# Nanobody mutations against sulfur carrier protein ThiS

The target is the sulfur carrier protein ThiS from Bacillaceae.

Target sequence: MKSIQLNGKTIELPETVHCIQDLLELYKLENRIVVVEVNKEIIYKEQYTAQALSDRDTVEIVHFVGGG

Starting nanobody, numbered sequentially rather than by an antibody scheme: EVQLLESGGGEVQPGGSLRLSCAASGFTISDYYMSWYRQAPGKQREWVSVIAPSGNTLYAESVKGRFTISRDNAKNTLYLQMSSLRAEDTAVYYCTSFERNDVSDLDEPDYWGQGTLVTVKP

The two are predicted to dock like this:
């Protein structure tokens, strides 16, 4: 069971969540304009499926009103 | 009390450049997501660019390669360098700041400046 910091809060990741793309889908953000940072490094959309989530990662996700 | 004061707007010819400034007070801009929005006459506000506390930046597709967001933390000031301006960039530009919200919530800026008008002549 992995735990990460997401937007400053500790969450336990479901076993089905392995990468940033999975995390975005969990929160229904996969089609939104977002900024994603893992451990203070920006993760671009092309990297979402390749960016694995590890125990104790710090993840920031901010989404915007303005793409619609 | 939080205040955001934009300046630098004006008239410019197509292909021209402008630099917008936003002086912030009441908080430290490097601790927040700072962004620019714009609103053209008769249209909805749209997001333009953001700079994260980390310094990482992201841009709307319509301005990529033409606009650069930056900040001077010592002056607590946010900037938007605009180049290759087009008529469709005509809008009131707003400096904004975000407090981080629960990831399941829709983010809206908590604070807005009064806006500075950019007019790109036809």
């Amino acid at each position: 069971m992995k735990s990460i910091q997401l937007n400053g809060k500790t969450i336990e990741l479901p076993e089905t969540v392995h990468c940033i793309q999975d995390l975005l889908e969990l929160y229904k953000l996969e089609n939104r304009i977002v900024v994603v940072e893992v451990n203070k490094e920006i993760i671009y959309k092309e990297q979402y499926t390749a960016q694995a989530l590890s125990d104790r990662d710090t993840v920031e996700i901010v989404h915007f009103v303005g793409g619609g | 009390e939080v205040q955001l004061l934009e300046s630098g707007g004006g008239e410019v010819q197509p292909g021209g450049s402008l630099r917008l400034s936003c002086a912030a007070s009441g908080f430290t801009i490097s601790d927040y997501y700072m962004s620019w929005y714009r609103q053209a006459p008769g249209k909805q506000r749209e997001w333009v660019s953001v700079i994260a506390p980390s310094g990482n930046t992201l841009y709307a597709e319509s301005v990529k390669g033409r606009f650069t967001i930056s900040r001077d933390n010592a002056k607590n000031t946010l900037y938007l360098q605009m180049s290759s301006l087009r008529a469709e960039d005509t809008a009131v530009y707003y400096c904004t700041s975000f407090e981080r919200n629960d990831v399941s919530d829709l983010d809206e800026p908590d604070y807005w400046g009064q806006g500075t008008l950019v007019t790109v002549k036809p």

All structures and outcomes here are computed predictions, and none has been confirmed by experiment.

## Step 1: p.Ala52Thr

The CDR2 mutation p.Ala52Thr ranks higher than the starting design and becomes the running best. Alanine only grazes target Glu37, whereas threonine rests against it and donates a hydrogen bond. Binder Tyr33 and Ser54 lose their own bonds to Glu37, so the benefit may come from a snugger fit.

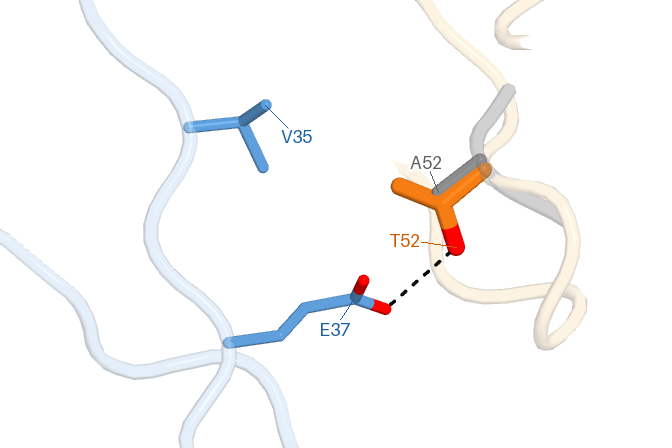
Binder p.Ala52Thr, with the old side chain gray, the new one orange, and target Val35 and Glu37 blue. Only one of the repeated predictions is pictured each time, with dashes for its possible hydrogen bonds; some don't hold up in repeat predictions, and the text doesn't count them.

## Step 2: p.Tyr33Leu

In CDR1, p.Tyr33Leu is predicted to bind far worse and is dropped. The tyrosine lies against target Val62, and with leucine the complex cannot be modelled reliably. Hydrophobicity alone appears insufficient here.

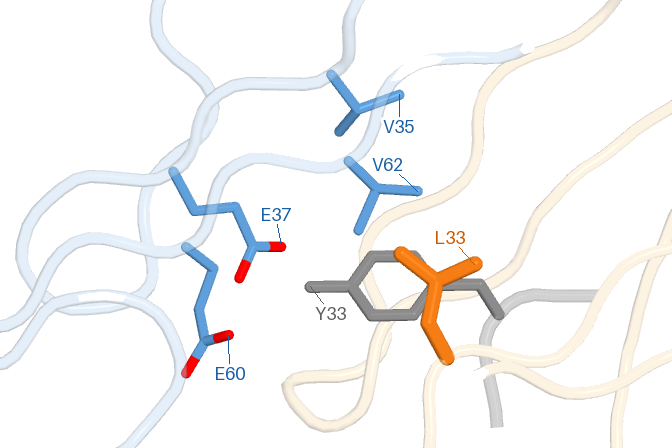
Binder p.Tyr33Leu with target Val35, Glu37, Glu60 and Val62.

## Step 3: p.Leu58Trp and p.Asp102Pro

Together, p.Leu58Trp in CDR2 and p.Asp102Pro in CDR3 score far below the running best and are discarded. Binder Leu58 nestles among target Val35, Ile42 and Tyr44, while binder Asp102 forms a salt bridge with target Lys9. The mutant has no dependable placement. Tryptophan may crowd its site, and proline removes a charge and restricts the backbone, so either could be responsible.

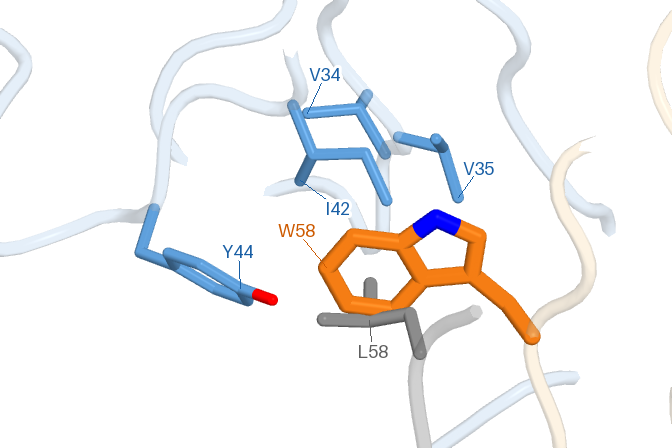
Binder p.Leu58Trp with target Val34, Val35, Ile42 and Tyr44.

## Step 4: p.Thr57Leu and p.Leu106Gln

Pairing p.Thr57Leu in CDR2 with p.Leu106Gln in CDR3 leaves the ranking about level, and neither is kept. Either side chain at binder position 57 merely skims target Ile42 and Tyr44. Binder Gln106 trades faint contact with target Arg32 and His63 for packing against target Val65, while binder Val103 shifts from target Ile61 to Asn7. Both mutated positions look peripheral.

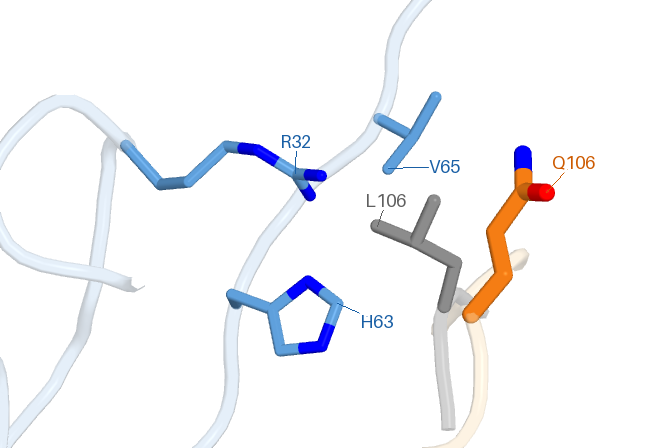
Binder p.Leu106Gln with target Arg32, His63 and Val65.

## Step 5: p.Arg100Ile

With p.Arg100Ile in CDR3, predicted binding is essentially unchanged, and the running best stands. Arginine lies along target Asn7 and Glu60, bonding to the former's backbone and forming a salt bridge with the latter. Isoleucine gives up those polar links but keeps the packing and reaches target Val62, while binder Tyr33 gains a hydrogen bond to Glu60. The salt bridge therefore seems replaceable.

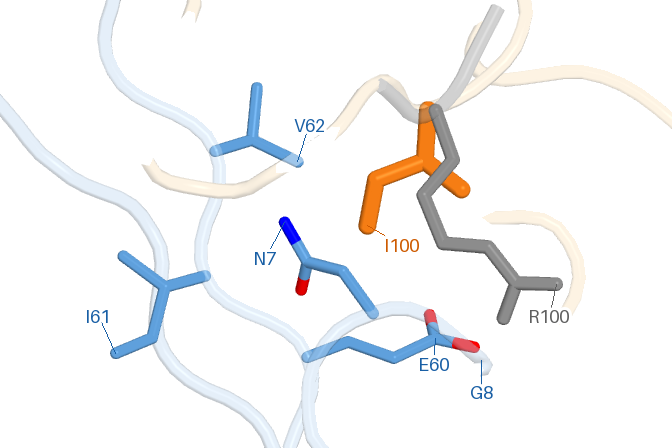
Binder p.Arg100Ile with target Asn7, Glu60 and Val62 among the residues drawn.

## Step 6: p.Phe98Ile, p.Arg100Leu and p.Asp107Gly

The CDR3 combination of p.Phe98Ile, p.Arg100Leu and p.Asp107Gly greatly outperforms the running best in silico, and all three are carried forward. Binder Ile98 retains phenylalanine's contact with target Val62 and adds target Phe64. Binder Leu100 sits against target Asn7 and Glu60 without arginine's polar links. Binder Gly107, like the aspartate, only brushes the target around His63 to Val65.

Elsewhere, binder Tyr33 and Ser54 gain hydrogen bonds to target Glu60 and Glu37, respectively. Aliphatic side chains and a more flexible backbone may help the loop settle, but no single mutation can be credited.

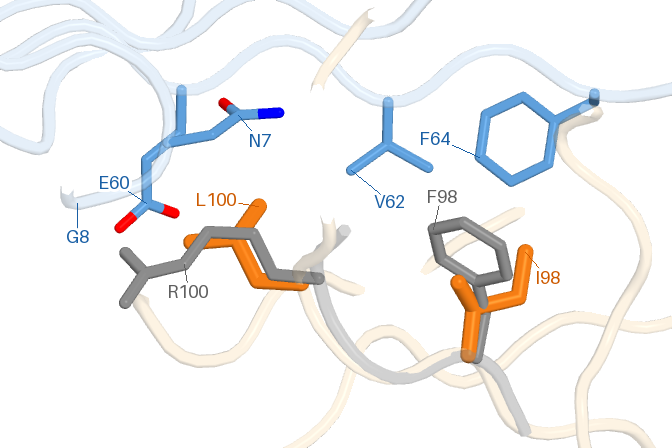
Binder p.Arg100Leu and p.Phe98Ile with target Asn7, Gly8, Glu60, Val62 and Phe64.

## Step 7: p.Tyr33Ser

The CDR1 mutation p.Tyr33Ser ranks far lower and is rejected. Tyrosine now covers target Val35 and Val62 and hydrogen-bonds to target Glu60. Serine yields no trustworthy model of the complex. It keeps a hydroxyl but probably lacks the ring's reach and surface.

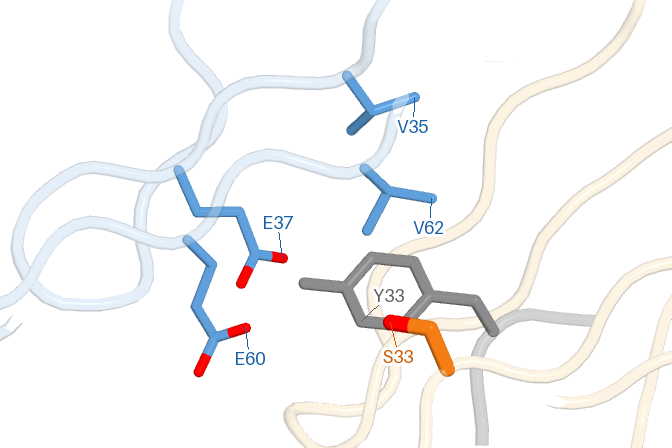
Binder p.Tyr33Ser with target Val35, Glu37, Glu60 and Val62.

## Step 8: p.Ser54Lys and p.Asp102Gly

Combining p.Ser54Lys in CDR2 with p.Asp102Gly in CDR3 is predicted to impair binding severely, so neither is retained. Binder Ser54 bonds to target Glu37 and binder Asp102 pairs with target Lys9, but the mutant's contacts are too uncertain to read. Removal of Asp102 is shared with step 3, which suggests that its salt bridge matters, although a lysine near target Lys40 could also be unfavorable.

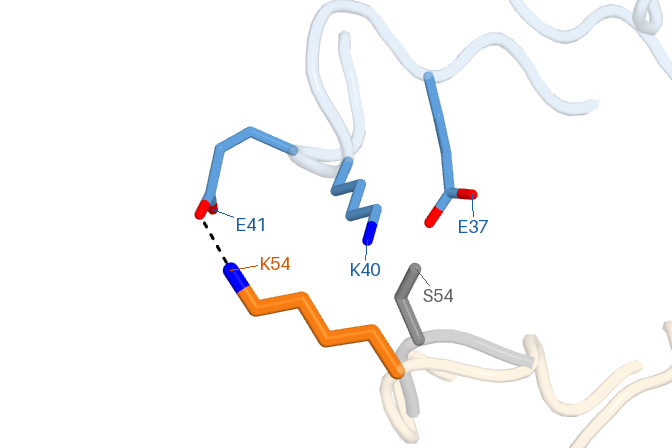
Binder p.Ser54Lys with target Glu37, Lys40 and Glu41.

## Step 9: p.Asn101Arg and p.Leu106Ser

The design with p.Asn101Arg and p.Leu106Ser, both in CDR3, scores above the running best and replaces it. Binder position 101 still bonds through its backbone to target Asn7, and position 106 stays in glancing contact with target His63. Binder Ser54 loses its bond to target Glu37, and binder Ile98 its packing with target Phe64. These contacts do not explain the gain.

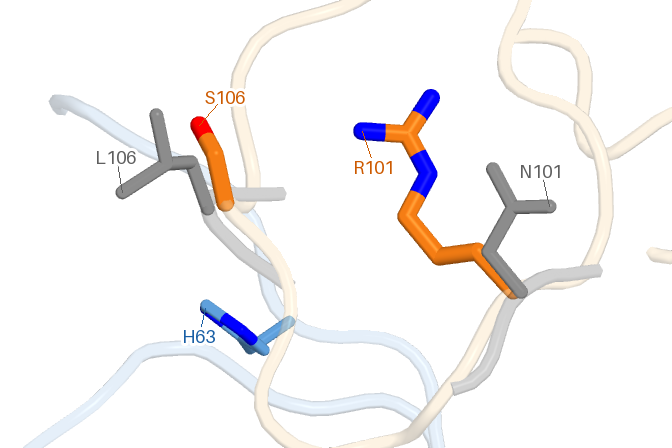
Binder p.Leu106Ser and p.Asn101Arg with target His63.

## Step 10: p.Thr52Ala, p.Leu100Ser and p.Glu108Arg

The CDR2 reversion p.Thr52Ala, joined by p.Leu100Ser and p.Glu108Arg in CDR3, heavily underperforms in silico and is set aside. Binder Ala52 gives up threonine's packing with target Val35 and Glu37 and its hydrogen bond to Glu37, to which binder Tyr33 and Ser54 bond again. Binder Ser100 loses leucine's hold on target Asn7 and Glu60, while binder Arg108 still meets target Val65. Lost contact at positions 52 and 100 is a plausible cause, though the effects cannot be separated.

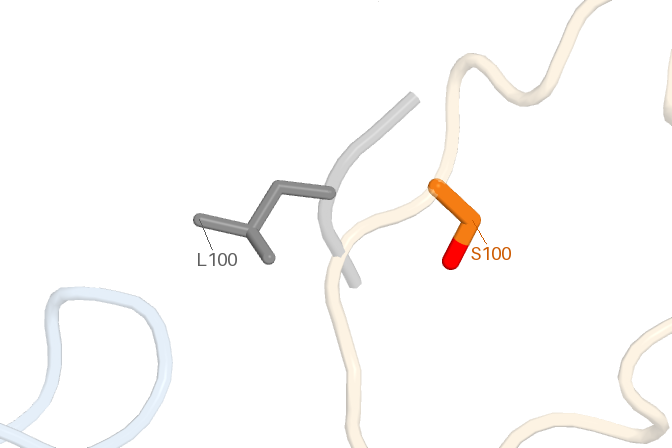
Binder p.Leu100Ser, with the old binder laid onto the new pose and no target residue close enough to draw.

## Step 11: p.Thr52Lys and p.Asp105Glu

With p.Thr52Lys in CDR2 and p.Asp105Glu in CDR3, the design ranks far lower, and the running best holds. Binder Thr52 fits against target Val35 and Glu37, and the backbone of binder Asp105 bonds to target His63. No reliable arrangement emerges for the mutant. Lysine could complement Glu37 in charge but may be too long for the site, and the glutamate may contribute too.

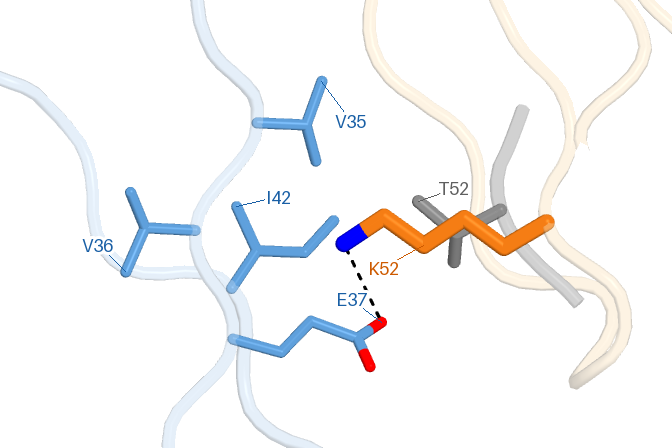
Binder p.Thr52Lys with target Val35, Val36, Glu37 and Ile42.

## Step 12: p.Glu99Lys and p.Ser104Gly

The CDR3 mutations p.Glu99Lys and p.Ser104Gly score about even with the running best and are not adopted. Neither position engages the target consistently before or after, which probably explains why even a charge reversal is tolerated.

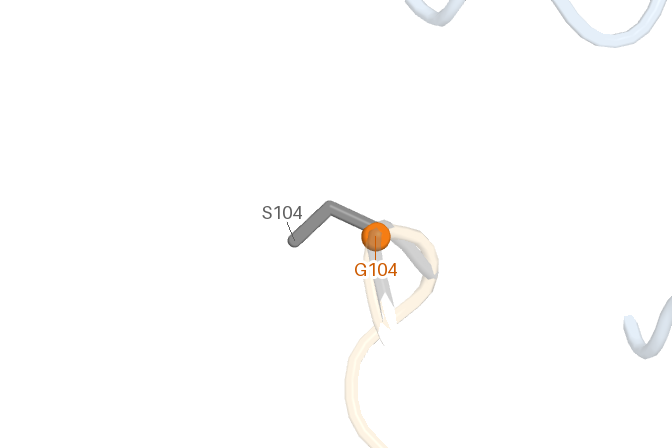
Binder p.Ser104Gly, with no target residue near enough to draw.

## Step 13: p.Pro109Trp

Late in CDR3, p.Pro109Trp is predicted to bind much worse and is dropped. Proline hardly reaches target Val65, whereas tryptophan presses against target Phe64. However, binder Val50 loses its packing with target Val35 and Phe64, and binder Leu58 also comes off Val35. The bulky ring appears to gain its contact at the expense of the existing hydrophobic patch.

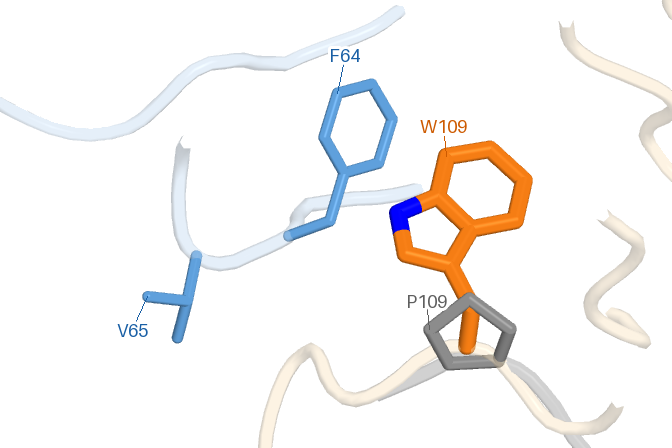
Binder p.Pro109Trp with target Phe64 and Val65.

## Step 14: p.Tyr33Pro

In CDR1, p.Tyr33Pro scores far below the running best and is not kept. Proline preserves contact with target Val62 but not Val35. Binder Val50, Leu58 and Ile98 also lose packing with target Val35, Ile42 and Val62, respectively, and new CDR3 hydrogen bonds to target His63 and Arg32 do not compensate. As with leucine and serine, the missing tyrosine ring is the likely problem.

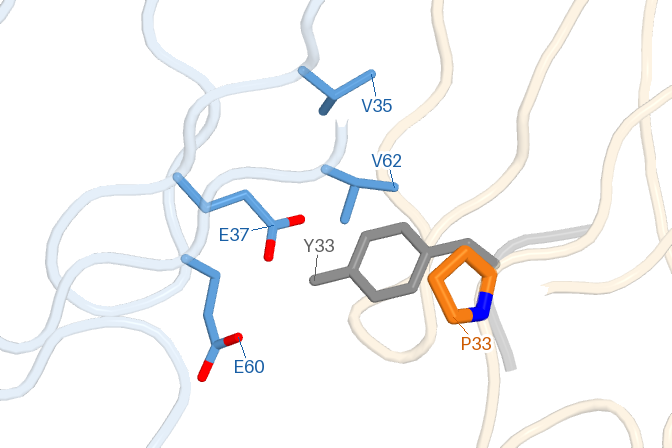
Binder p.Tyr33Pro with target Val35, Glu37, Glu60 and Val62.

## Step 15: p.Ser54Arg and p.Leu100Lys

Introducing p.Ser54Arg in CDR2 and p.Leu100Lys in CDR3 is predicted to impair binding, and both are discarded. Where serine only skirts target Glu37 and Lys40, arginine lies against both, bringing its positive charge close to that of Lys40. Binder Lys100 keeps leucine's contacts and adds a salt bridge to target Glu60. Repulsion may outweigh that bridge, as may the packing that binder Val50 and Ile98 lose with target Val35 and Val62.

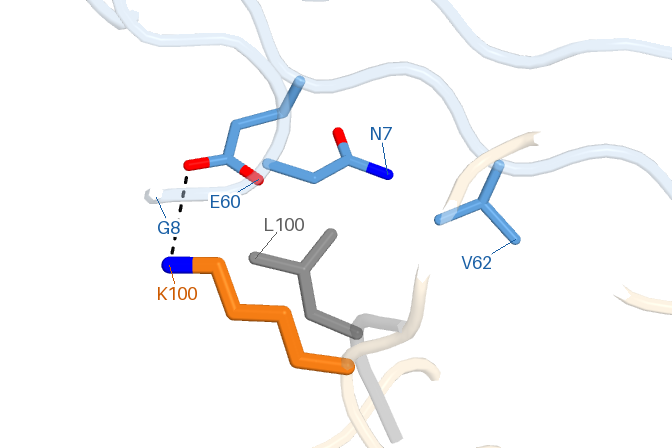
Binder p.Leu100Lys with target Asn7, Gly8, Glu60 and Val62.

## Step 16: p.Gly107Asp and p.Glu108Arg

The CDR3 pair p.Gly107Asp and p.Glu108Arg underperforms in silico and is not carried forward. In the running best, binder Gly107 shares a backbone-to-backbone hydrogen bond with target Val65, and binder Glu108 leans on the same valine. Both interactions vanish, leaving binder Asp107 just grazing target His63. Since Arg108 keeps its contact in step 10, losing glycine may be what reshapes this stretch.

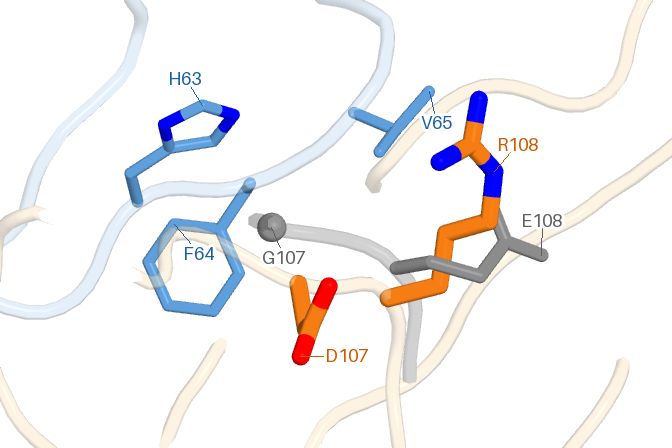
Binder p.Gly107Asp and p.Glu108Arg with target His63, Phe64 and Val65.

## The design with p.Ala52Thr, p.Phe98Ile, p.Arg100Leu, p.Asn101Arg, p.Leu106Ser and p.Asp107Gly

The overall best combines steps 1, 6 and 9. It ranks far higher than the starting design, and its interface is predicted with confidence.

Final sequence: EVQLLESGGGEVQPGGSLRLSCAASGFTISDYYMSWYRQAPGKQREWVSVITPSGNTLYAESVKGRFTISRDNAKNTLYLQMSSLRAEDTAVYYCTSIELRDVSDSGEPDYWGQGTLVTVKP

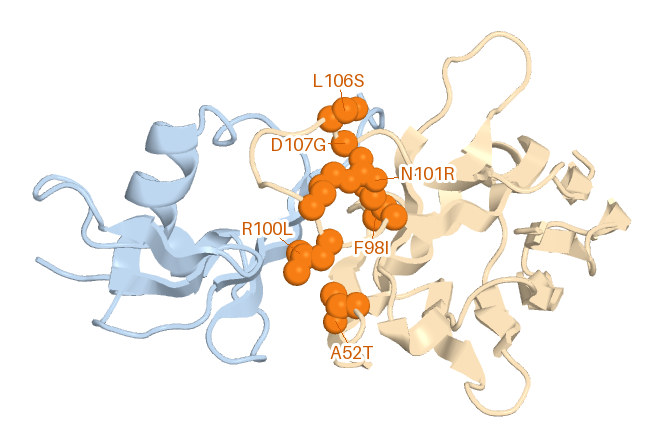
The whole final complex, with the target pale blue, the binder pale orange and the side chains that differ from the start as orange spheres.

The predictions favor a binder that covers target Val35, Val62 and Phe64 with closely fitting aromatic and aliphatic side chains: Tyr33, Trp47, Val50, Leu58 and Ile98. Binder Tyr33 has the clearest support, since every replacement tried ranks far lower. Beside this patch, target Glu37 is best served by compact hydrogen-bond donors, binder Thr52 and the untested Asn56.

In CDR3, where the evidence comes mostly from combined mutations, the predictions favor a side chain at 100 large enough to reach target Asn7 and Glu60, with no need for charge. They also favor Asp102 opposite target Lys9 and Gly107 beside target Val65. Binder Val103, never varied, adds hydrophobic contact with target Leu6, Tyr27 and Ile61.

The predictions disfavor designs that place long, positive side chains at binder positions 52 or 54, remove Asp102, or put tryptophan at 58 or 109. A new contact appears to be worth little if it disturbs the packing around target Val35 and Val62.